The target is PhoB, an OmpR-family phosphate regulon response regulator from unclassified Parcubacteria, possibly just one domain of it.

Target sequence: MKKILIAEDDTLLRTVLANQFALSGFEVITAQDGEEGVEKYFSEKPDAVVLDVMMPKKSGLEMMEEIRTMAPLAATPFVVLSNSNELEHVARAADSGVIAYLIKSDPQITAVVNLIKEHLSKPKPADS

Starting nanobody, numbered sequentially along the chain: DVQLVESGGGLVNPGGSLRLSCAASGRTLSRYSLGWFRQAPGKEREFVVAIISTGFTNDAVSLEGRFTISRDNAKNTVYLQINSLRPEDTAVYYCASSSLAGVVLSASEEAYGYWGQGTLVTVSS

Predicted structure:
Amino acid sequence: MKKILIAEDDTLLRTVLANQFALSGFEVITAQDGEEGVEKYFSEKPDAVVLDVMMPKKSGLEMMEEIRTMAPLAATPFVVLSNSNELEHVARAADSGVIAYLIKSDPQITAVVNLIKEHLSKPKPADS
Amino acid sequence: DVQLVESGGGLVNPGGSLRLSCAASGRTLSRYSLGWFRQAPGKEREFVVAIISTGFTNDAVSLEGRFTISRDNAKNTVYLQINSLRPEDTAVYYCASSSLAGVVLSASEEAYGYWGQGTLVTVSS
Repeated sequence: MKKILIAEDDTLLRTVLANQFALSGFEVITAQDGEEGVEKYFSEKPDAVVLDVMMPKKSGLEMMEEIRTMAPLAATPFVVLSNSNELEHVARAADSGVIAYLIKSDPQITAVVNLIKEHLSKPKPADS
Repeated sequence: DVQLVESGGGLVNPGGSLRLSCAASGRTLSRYSLGWFRQAPGKEREFVVAIISTGFTNDAVSLEGRFTISRDNAKNTVYLQINSLRPEDTAVYYCASSSLAGVVLSASEEAYGYWGQGTLVTVSS
């Protein structure tokens, strides 16, 4: 069973995403801010992460930076949720480990579930 | 000076199929997200389908999977395959390219900074 970490401070969005991932067969771990997000990343070792950029205590970008610094060899895929007016700034600041950027108000935001399922179902790249 | 040019529109019978093309100049489409939108007479423009640079696609749920996006990187062209055409599919179809390179997946027009002039599809009775 694949494990997903959802770091999102908006209770409604977090619940919607958690339910959709659970219905698709994921074990769901939630975090309400970036500090909890970092803690649960290391304690739960998720197979993928969905994070919001704007969160209390620690932003999603700060969360991701801390994880990459502490685990530079991890290949965990990240999906970033942002507001539409932030998208350009966020995309410039994020690293290459992000497999998709989605707008939080997108009427088809739950497409993130299928995007992650498809990504995790692919064979790993061959080692060099 | 990015330019997107749609083609392939026309008059089709209900139940038929049509393939639209969108050729690009001024950017390499394989590095961007691409979308198809449509605007029926008297209605707001709506999302049809998108593809991101990794090849993942996301289509409008309301269109019941009848619309498929594909990309030919060698021709710098994106396509829209429309199947089982219905009179309500009558619209001007627009190709769009994301403002940002990479993996921006969105059904929202705000993510797309470059738009074609559109191609008209008319489904007759």

All structures and binding effects described here are computed, with none measured in a laboratory.

## Round 1: Phe56Trp

Phe56Trp in CDR2 reduces predicted binding. The binder's Phe56 rests against target Asn114, Leu115 and Glu118, on a helix. Tryptophan is also aromatic, but its double ring may be too broad for this spot. The variant has no reliable pose to confirm that.

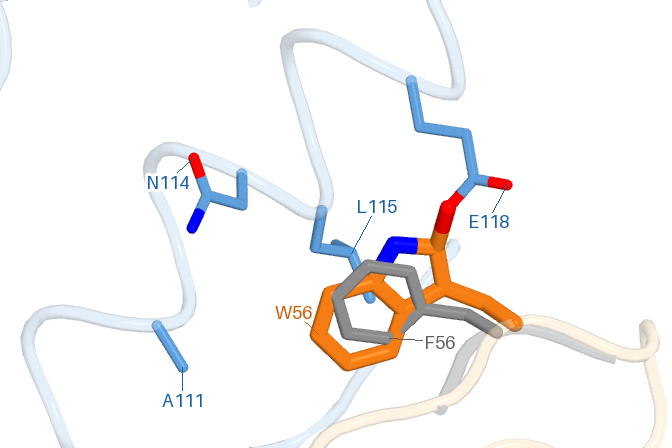
Phe56Trp beside target Asn114, Leu115 and Glu118, with the old side chain gray, the new one orange and target residues blue. Only one of the repeated predictions is pictured each time, with dashes for its possible hydrogen bonds; the description keeps to bonds found in a majority of the models.

## Round 2: Ser106Trp

With Ser106Trp in CDR3, predicted affinity falls sharply. The binder's serine hydrogen bonds to target Asp106, a natural pairing of hydroxyl and carboxylate. Tryptophan removes that hydroxyl and probably crowds the target loop, although the resulting complex is too uncertain to inspect.

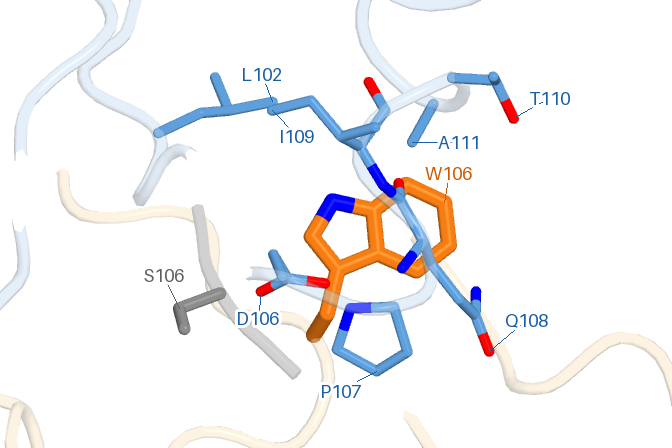
Ser106Trp overlaid on the parent's pose, near target Asp106, Pro107 and Gln108.

## Round 3: Asn58Arg

Computed binding goes down with Asn58Arg in CDR2. The binder's asparagine hydrogen bonds to target Gln108 and sits against target Ala111. Arginine can donate hydrogen bonds too, but may be too long for such close partners. No dependable pose emerges.

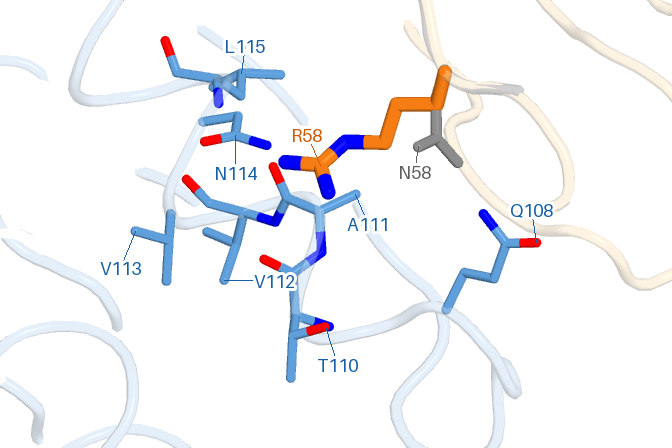
Asn58Arg overlaid on the parent's pose, near target Gln108 and Ala111.

## Round 4: Ser108Gly

Ser108Gly in CDR3 lowers predicted affinity. This serine only grazes target Asp106, so lost contacts hardly explain the result, and the variant cannot be placed with confidence. Glycine might make the binder's loop too flexible.

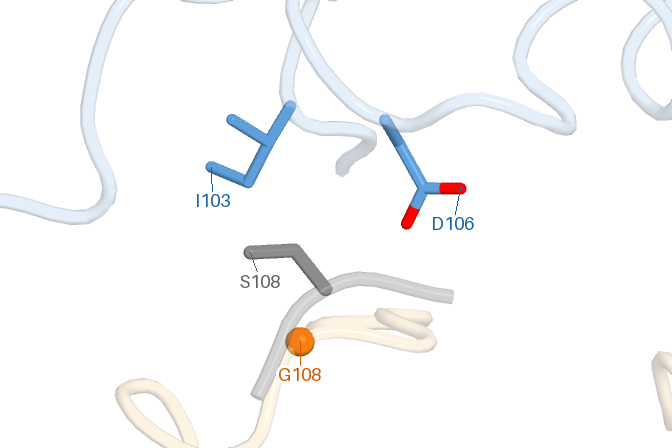
Ser108Gly near target Ile103 and Asp106.

## Round 5: Val103Ile and Ser106Gly

Combining Val103Ile and Ser106Gly in CDR3 greatly reduces predicted binding. The binder's Val103 lies against target Ile99, Ala100 and Tyr101, and forms a backbone hydrogen bond with that tyrosine. Isoleucine adds bulk there, while glycine removes the hydroxyl that bonds to target Asp106. The pose is unresolved, and either substitution could be responsible.

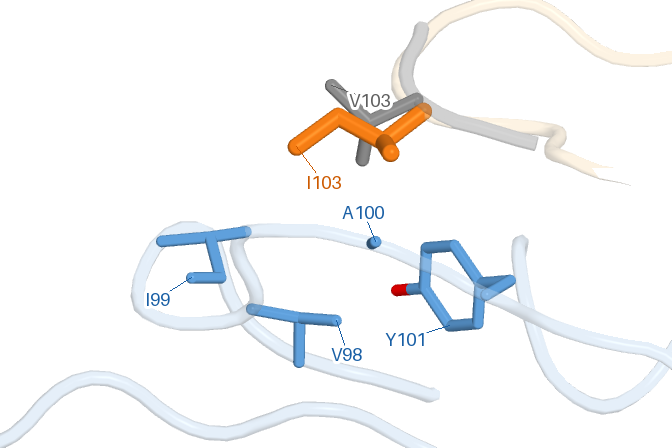
Val103Ile overlaid on the parent's pose, beside target Ile99, Ala100 and Tyr101.

## Round 6: Ala101Tyr

Ala101Tyr in CDR3 improves predicted binding. The alanine has no consistent contact, whereas the binder's new tyrosine reaches Leu87, Val90, Ala91 and Ala94 on one face of a target helix. Covering these nonpolar side chains with a broad ring plausibly outweighs the loss of a hydrogen bond between the binder's Asp59 backbone and target Gln108. This variant becomes the parent sequence.

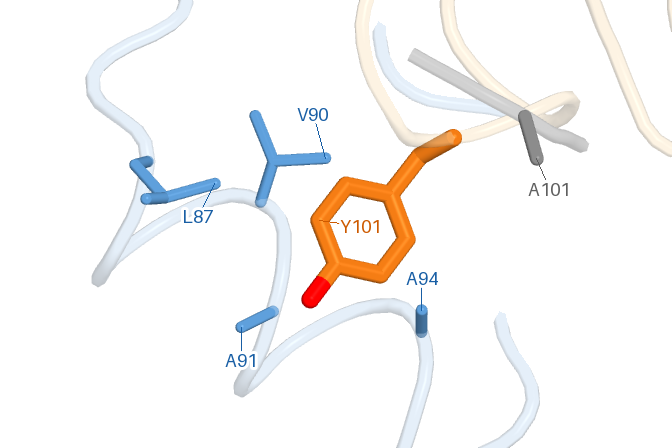
Ala101Tyr with target Leu87, Val90, Ala91 and Ala94.

## Round 7: Leu105Ile

Predicted affinity falls steeply with Leu105Ile in CDR3. Both residues form a backbone hydrogen bond with target Tyr101 and touch target Leu102, and the binder's Asn58 even gains packing against target Gln108. The contacts therefore don't explain the drop. Isoleucine branches closer to the backbone, so the site may need leucine's particular shape.

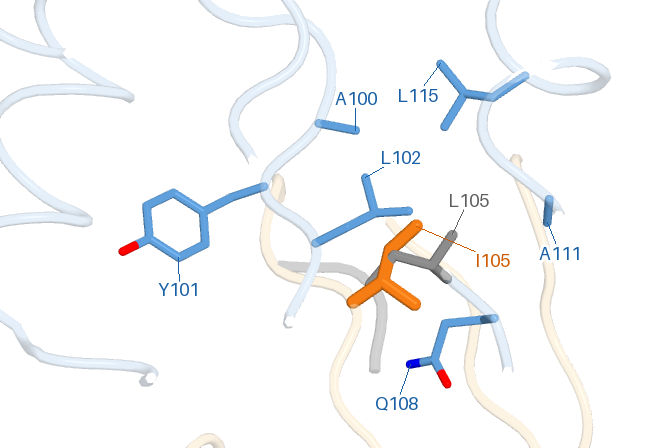
Leu105Ile near target Tyr101, Leu102 and Gln108.

## Round 8: Ser106Trp

Ser106Trp, now in the parent sequence carrying Tyr101, sends computed binding far down. As in round 2, the serine that bonds to target Asp106 is gone and no trustworthy pose appears. The added helix contacts do not seem to compensate for a large ring here.

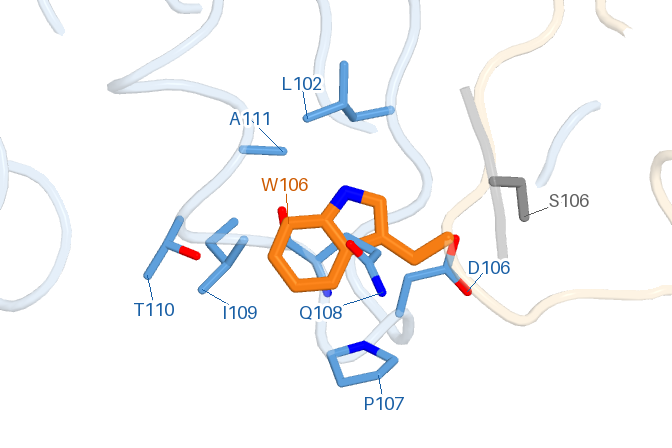
Ser106Trp overlaid on the current parent's pose, near target Asp106, Pro107 and Gln108.

## Round 9: Ala107Ser and Ala111Asn

With Ala107Ser and Ala111Asn in CDR3, predicted affinity rises. The binder's Ser107 keeps alanine's backbone hydrogen bond to target Asp106, adds a second bond to it and touches target Gln108. The binder's Asn111 hydrogen bonds to target Asn85, which alanine only brushed.

Elsewhere, binder Phe56 gains contact with target Ala111, and binder Asn58 and Leu105 settle against target Gln108. Small polar groups appear to suit these polar target loops, though the two substitutions cannot be credited separately. Both join the parent sequence.

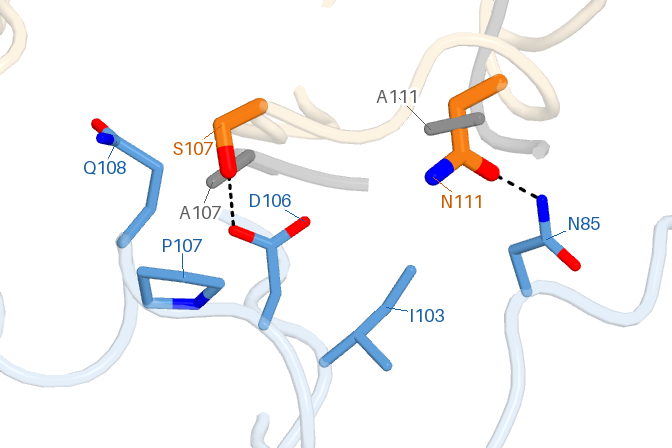
Ala107Ser and Ala111Asn with target Asn85, Asp106 and Gln108.

## Round 10: Phe56Tyr

Predicted binding is reduced by Phe56Tyr. The binder's ring keeps target Leu115 and Glu118 and gains a hydrogen bond to target His119, but leaves target Ala111. Binder Asp59 regains its backbone bond to target Gln108, while binder Leu105 loses contact with that residue. Extra hydrogen bonds need not pay for disturbed packing: like round 1, this suggests that phenylalanine fits better than an enlarged ring.

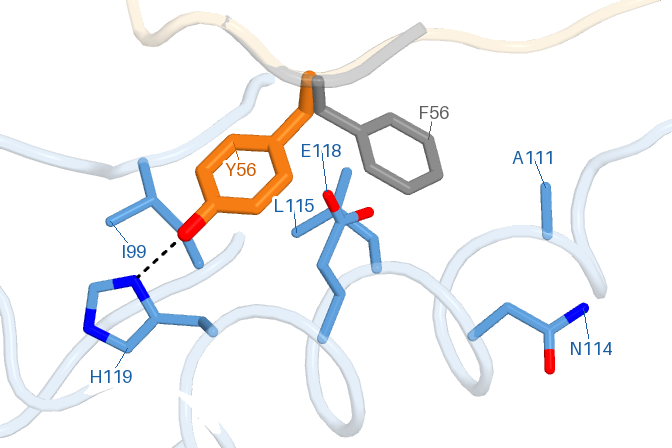
Phe56Tyr with target Ala111, Leu115, Glu118 and His119.

## Round 11: Ser106Asp and Ser108Asp

Computed binding goes down heavily with Ser106Asp and Ser108Asp. The binder's new Asp106 touches target Ile103, but trades a hydrogen bond to the target's own Asp106 for a close approach of like charges. The binder's Asp108 finds no lasting partner. Target Gln108 also loses its bond to binder Asn58 and its contact with binder Leu105. Repulsion probably contributes, although neither substitution is tested alone.

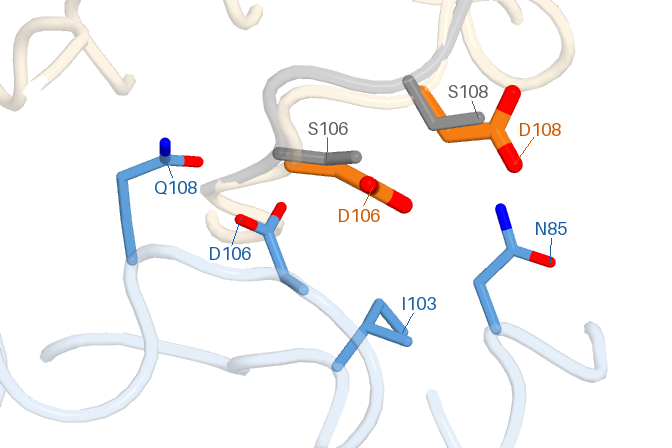
Ser106Asp and Ser108Asp near target Ile103, Asp106 and Gln108.

## Round 12: Tyr101Arg and Val103Ile

Tyr101Arg together with Val103Ile lowers predicted affinity. The arginine forms a salt bridge with target Asp95 and keeps target Val90 and Ala94, but gives up Leu87 and Ala91. The isoleucine retains the backbone bond to target Tyr101, while its packing moves from target Val98 to Ala93, Ala94 and Tyr101.

Other contacts shift too, with binder Phe47 and Leu105 both leaving target Gln108. The salt bridge may be a poor exchange for tyrosine's nonpolar coverage, but the isoleucine could also be at fault.

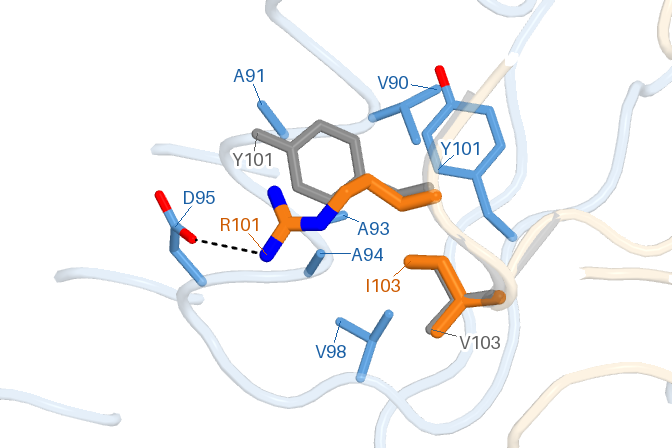
Tyr101Arg and Val103Ile with target Val90, Ala94, Asp95, Val98 and Tyr101.

## Round 13: Thr54Tyr and Ser107Phe

Predicted binding is severely reduced when Thr54Tyr in CDR2 accompanies Ser107Phe. In the parent sequence, Thr54 lies against target Ile99 and hydrogen bonds to its backbone, while Ser107 bonds twice to target Asp106. Two small hydroxyl-bearing residues become large rings, and either may be too bulky. There is no credible pose to distinguish them.

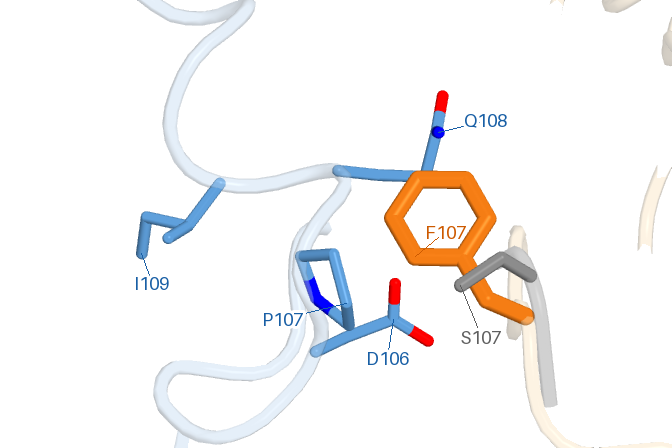
Ser107Phe overlaid on the parent's pose, near target Asp106, Pro107 and Gln108.

## Round 14: Thr54Ile and Phe56Tyr

For Thr54Ile with Phe56Tyr, computed binding goes down. Isoleucine still touches target Ile99 but has no hydroxyl to bond to its backbone. The tyrosine again bonds to target His119 and leaves target Ala111, now also reaching target Lys122, and binder Leu105 loses target Gln108. Since Phe56Tyr alone lowers predicted affinity, the cost of Thr54Ile remains unclear.

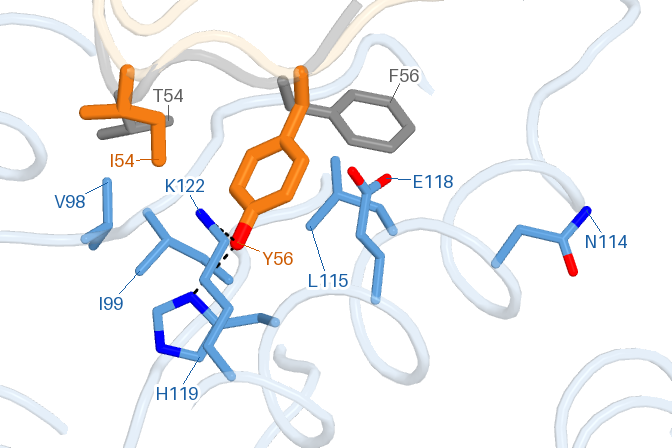
Thr54Ile and Phe56Tyr with target Ile99, Leu115, Glu118, His119 and Lys122.

## Round 15: Tyr101Ala and Ser107Asp

Predicted affinity falls with Tyr101Ala and Ser107Asp. Alanine only skims target Val90 and Ala94, undoing the helix coverage from round 6. The aspartate loses both of serine's hydrogen bonds to target Asp106, perhaps repelled by it, and scarcely reaches target Gln108. That glutamine also loses its contact with binder Phe47 and its bond to binder Asn58. Both substitutions plausibly contribute.

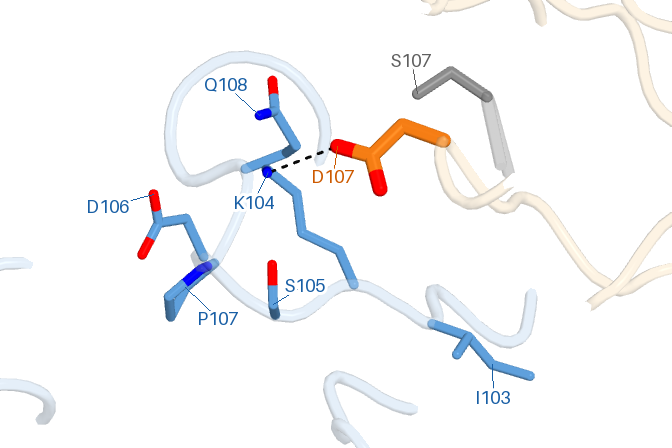
Ser107Asp near target Asp106, Pro107 and Gln108.

## Round 16: Tyr101Pro and Ser106Asn

Pairing Tyr101Pro with Ser106Asn brings a large fall in predicted affinity. Proline keeps only Val90 of the target helix patch. Asparagine touches target Ile103 but, although polar, does not reproduce serine's bond to target Asp106. Binder Phe47 and Leu105 also lose target Gln108. The effects cannot be separated, but every variant replacing the binder's Ser106 fares much worse, suggesting that both its size and its hydroxyl matter.

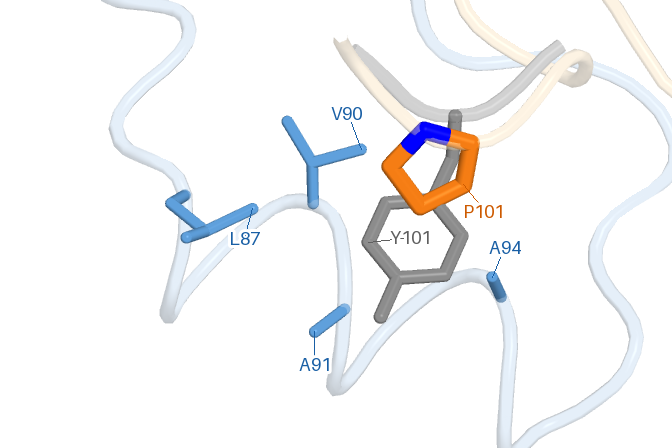
Tyr101Pro with target Leu87, Val90, Ala91 and Ala94.

## Round 17: Leu105Gly

Leu105Gly strongly reduces predicted binding and leaves the pose uncertain. The binder's leucine fits against target Leu102 and Gln108 while its backbone bonds to target Tyr101. Glycine removes the side chain and may loosen that backbone pairing. Taken with round 7, this points to a need for both nonpolar bulk and a specific shape.

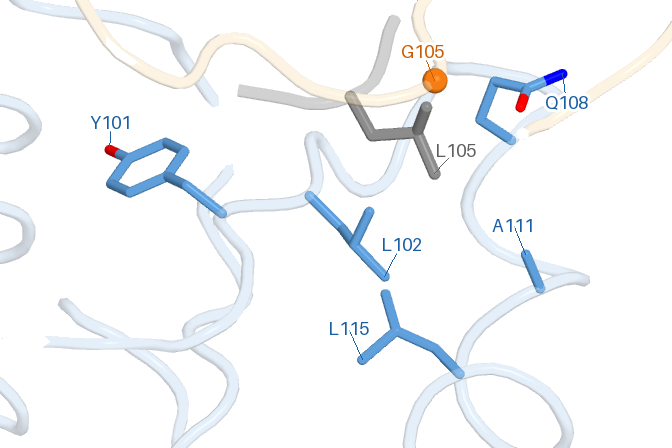
Leu105Gly overlaid on the parent's pose, near target Tyr101, Leu102 and Gln108.

## The final design

The best design is the parent sequence from round 9, carrying Ala101Tyr, Ala107Ser and Ala111Asn. Its predicted binding is greatly improved over the start, and its modelled interface is moderately confident.

Final sequence: DVQLVESGGGLVNPGGSLRLSCAASGRTLSRYSLGWFRQAPGKEREFVVAIISTGFTNDAVSLEGRFTISRDNAKNTVYLQINSLRPEDTAVYYCASSSLYGVVLSSSEENYGYWGQGTLVTVSS

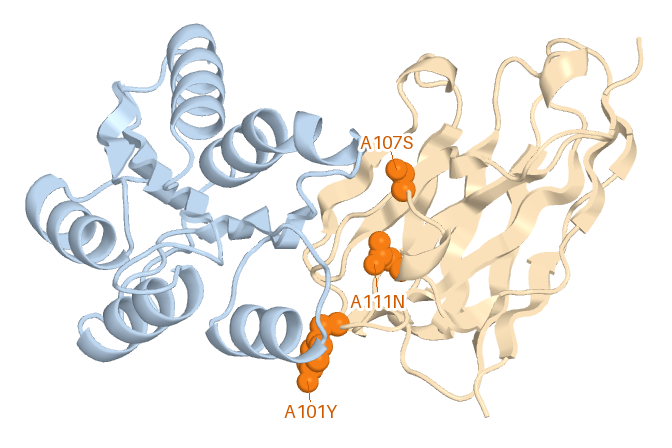
The final complex, with the target pale blue, the binder pale orange and side chains that differ from the start as orange spheres.

## What this target wants

The predictions favor a CDR3 that pairs its backbone with the target strand at Tyr101, through binder Val103 and Leu105, with leucine specifically against target Leu102. Beside this, they favor broad nonpolar coverage of target Leu87, Val90, Ala91 and Ala94, supplied by the binder's Tyr101 with Leu100 and Val104 nearby.

At the target's polar loops, the preference is for small, neutral hydrogen bonders: binder Ser106 and Ser107 for target Asp106, and binder Asn111 for target Asn85. In CDR2, the favored design has Thr54 bonding to the backbone of target Ile99, Asn58 bonding to target Gln108, and Phe56 across target Ala111, Leu115 and Glu118.

The predictions disfavor larger rings at binder position 56, arginine at 58, glycine at 108 and either replacement tried at 105. Mostly from paired substitutions, they also argue against bulky or acidic side chains near target Asp106. A new hydrogen bond or salt bridge is not expected to help reliably when existing packing is lost along the way.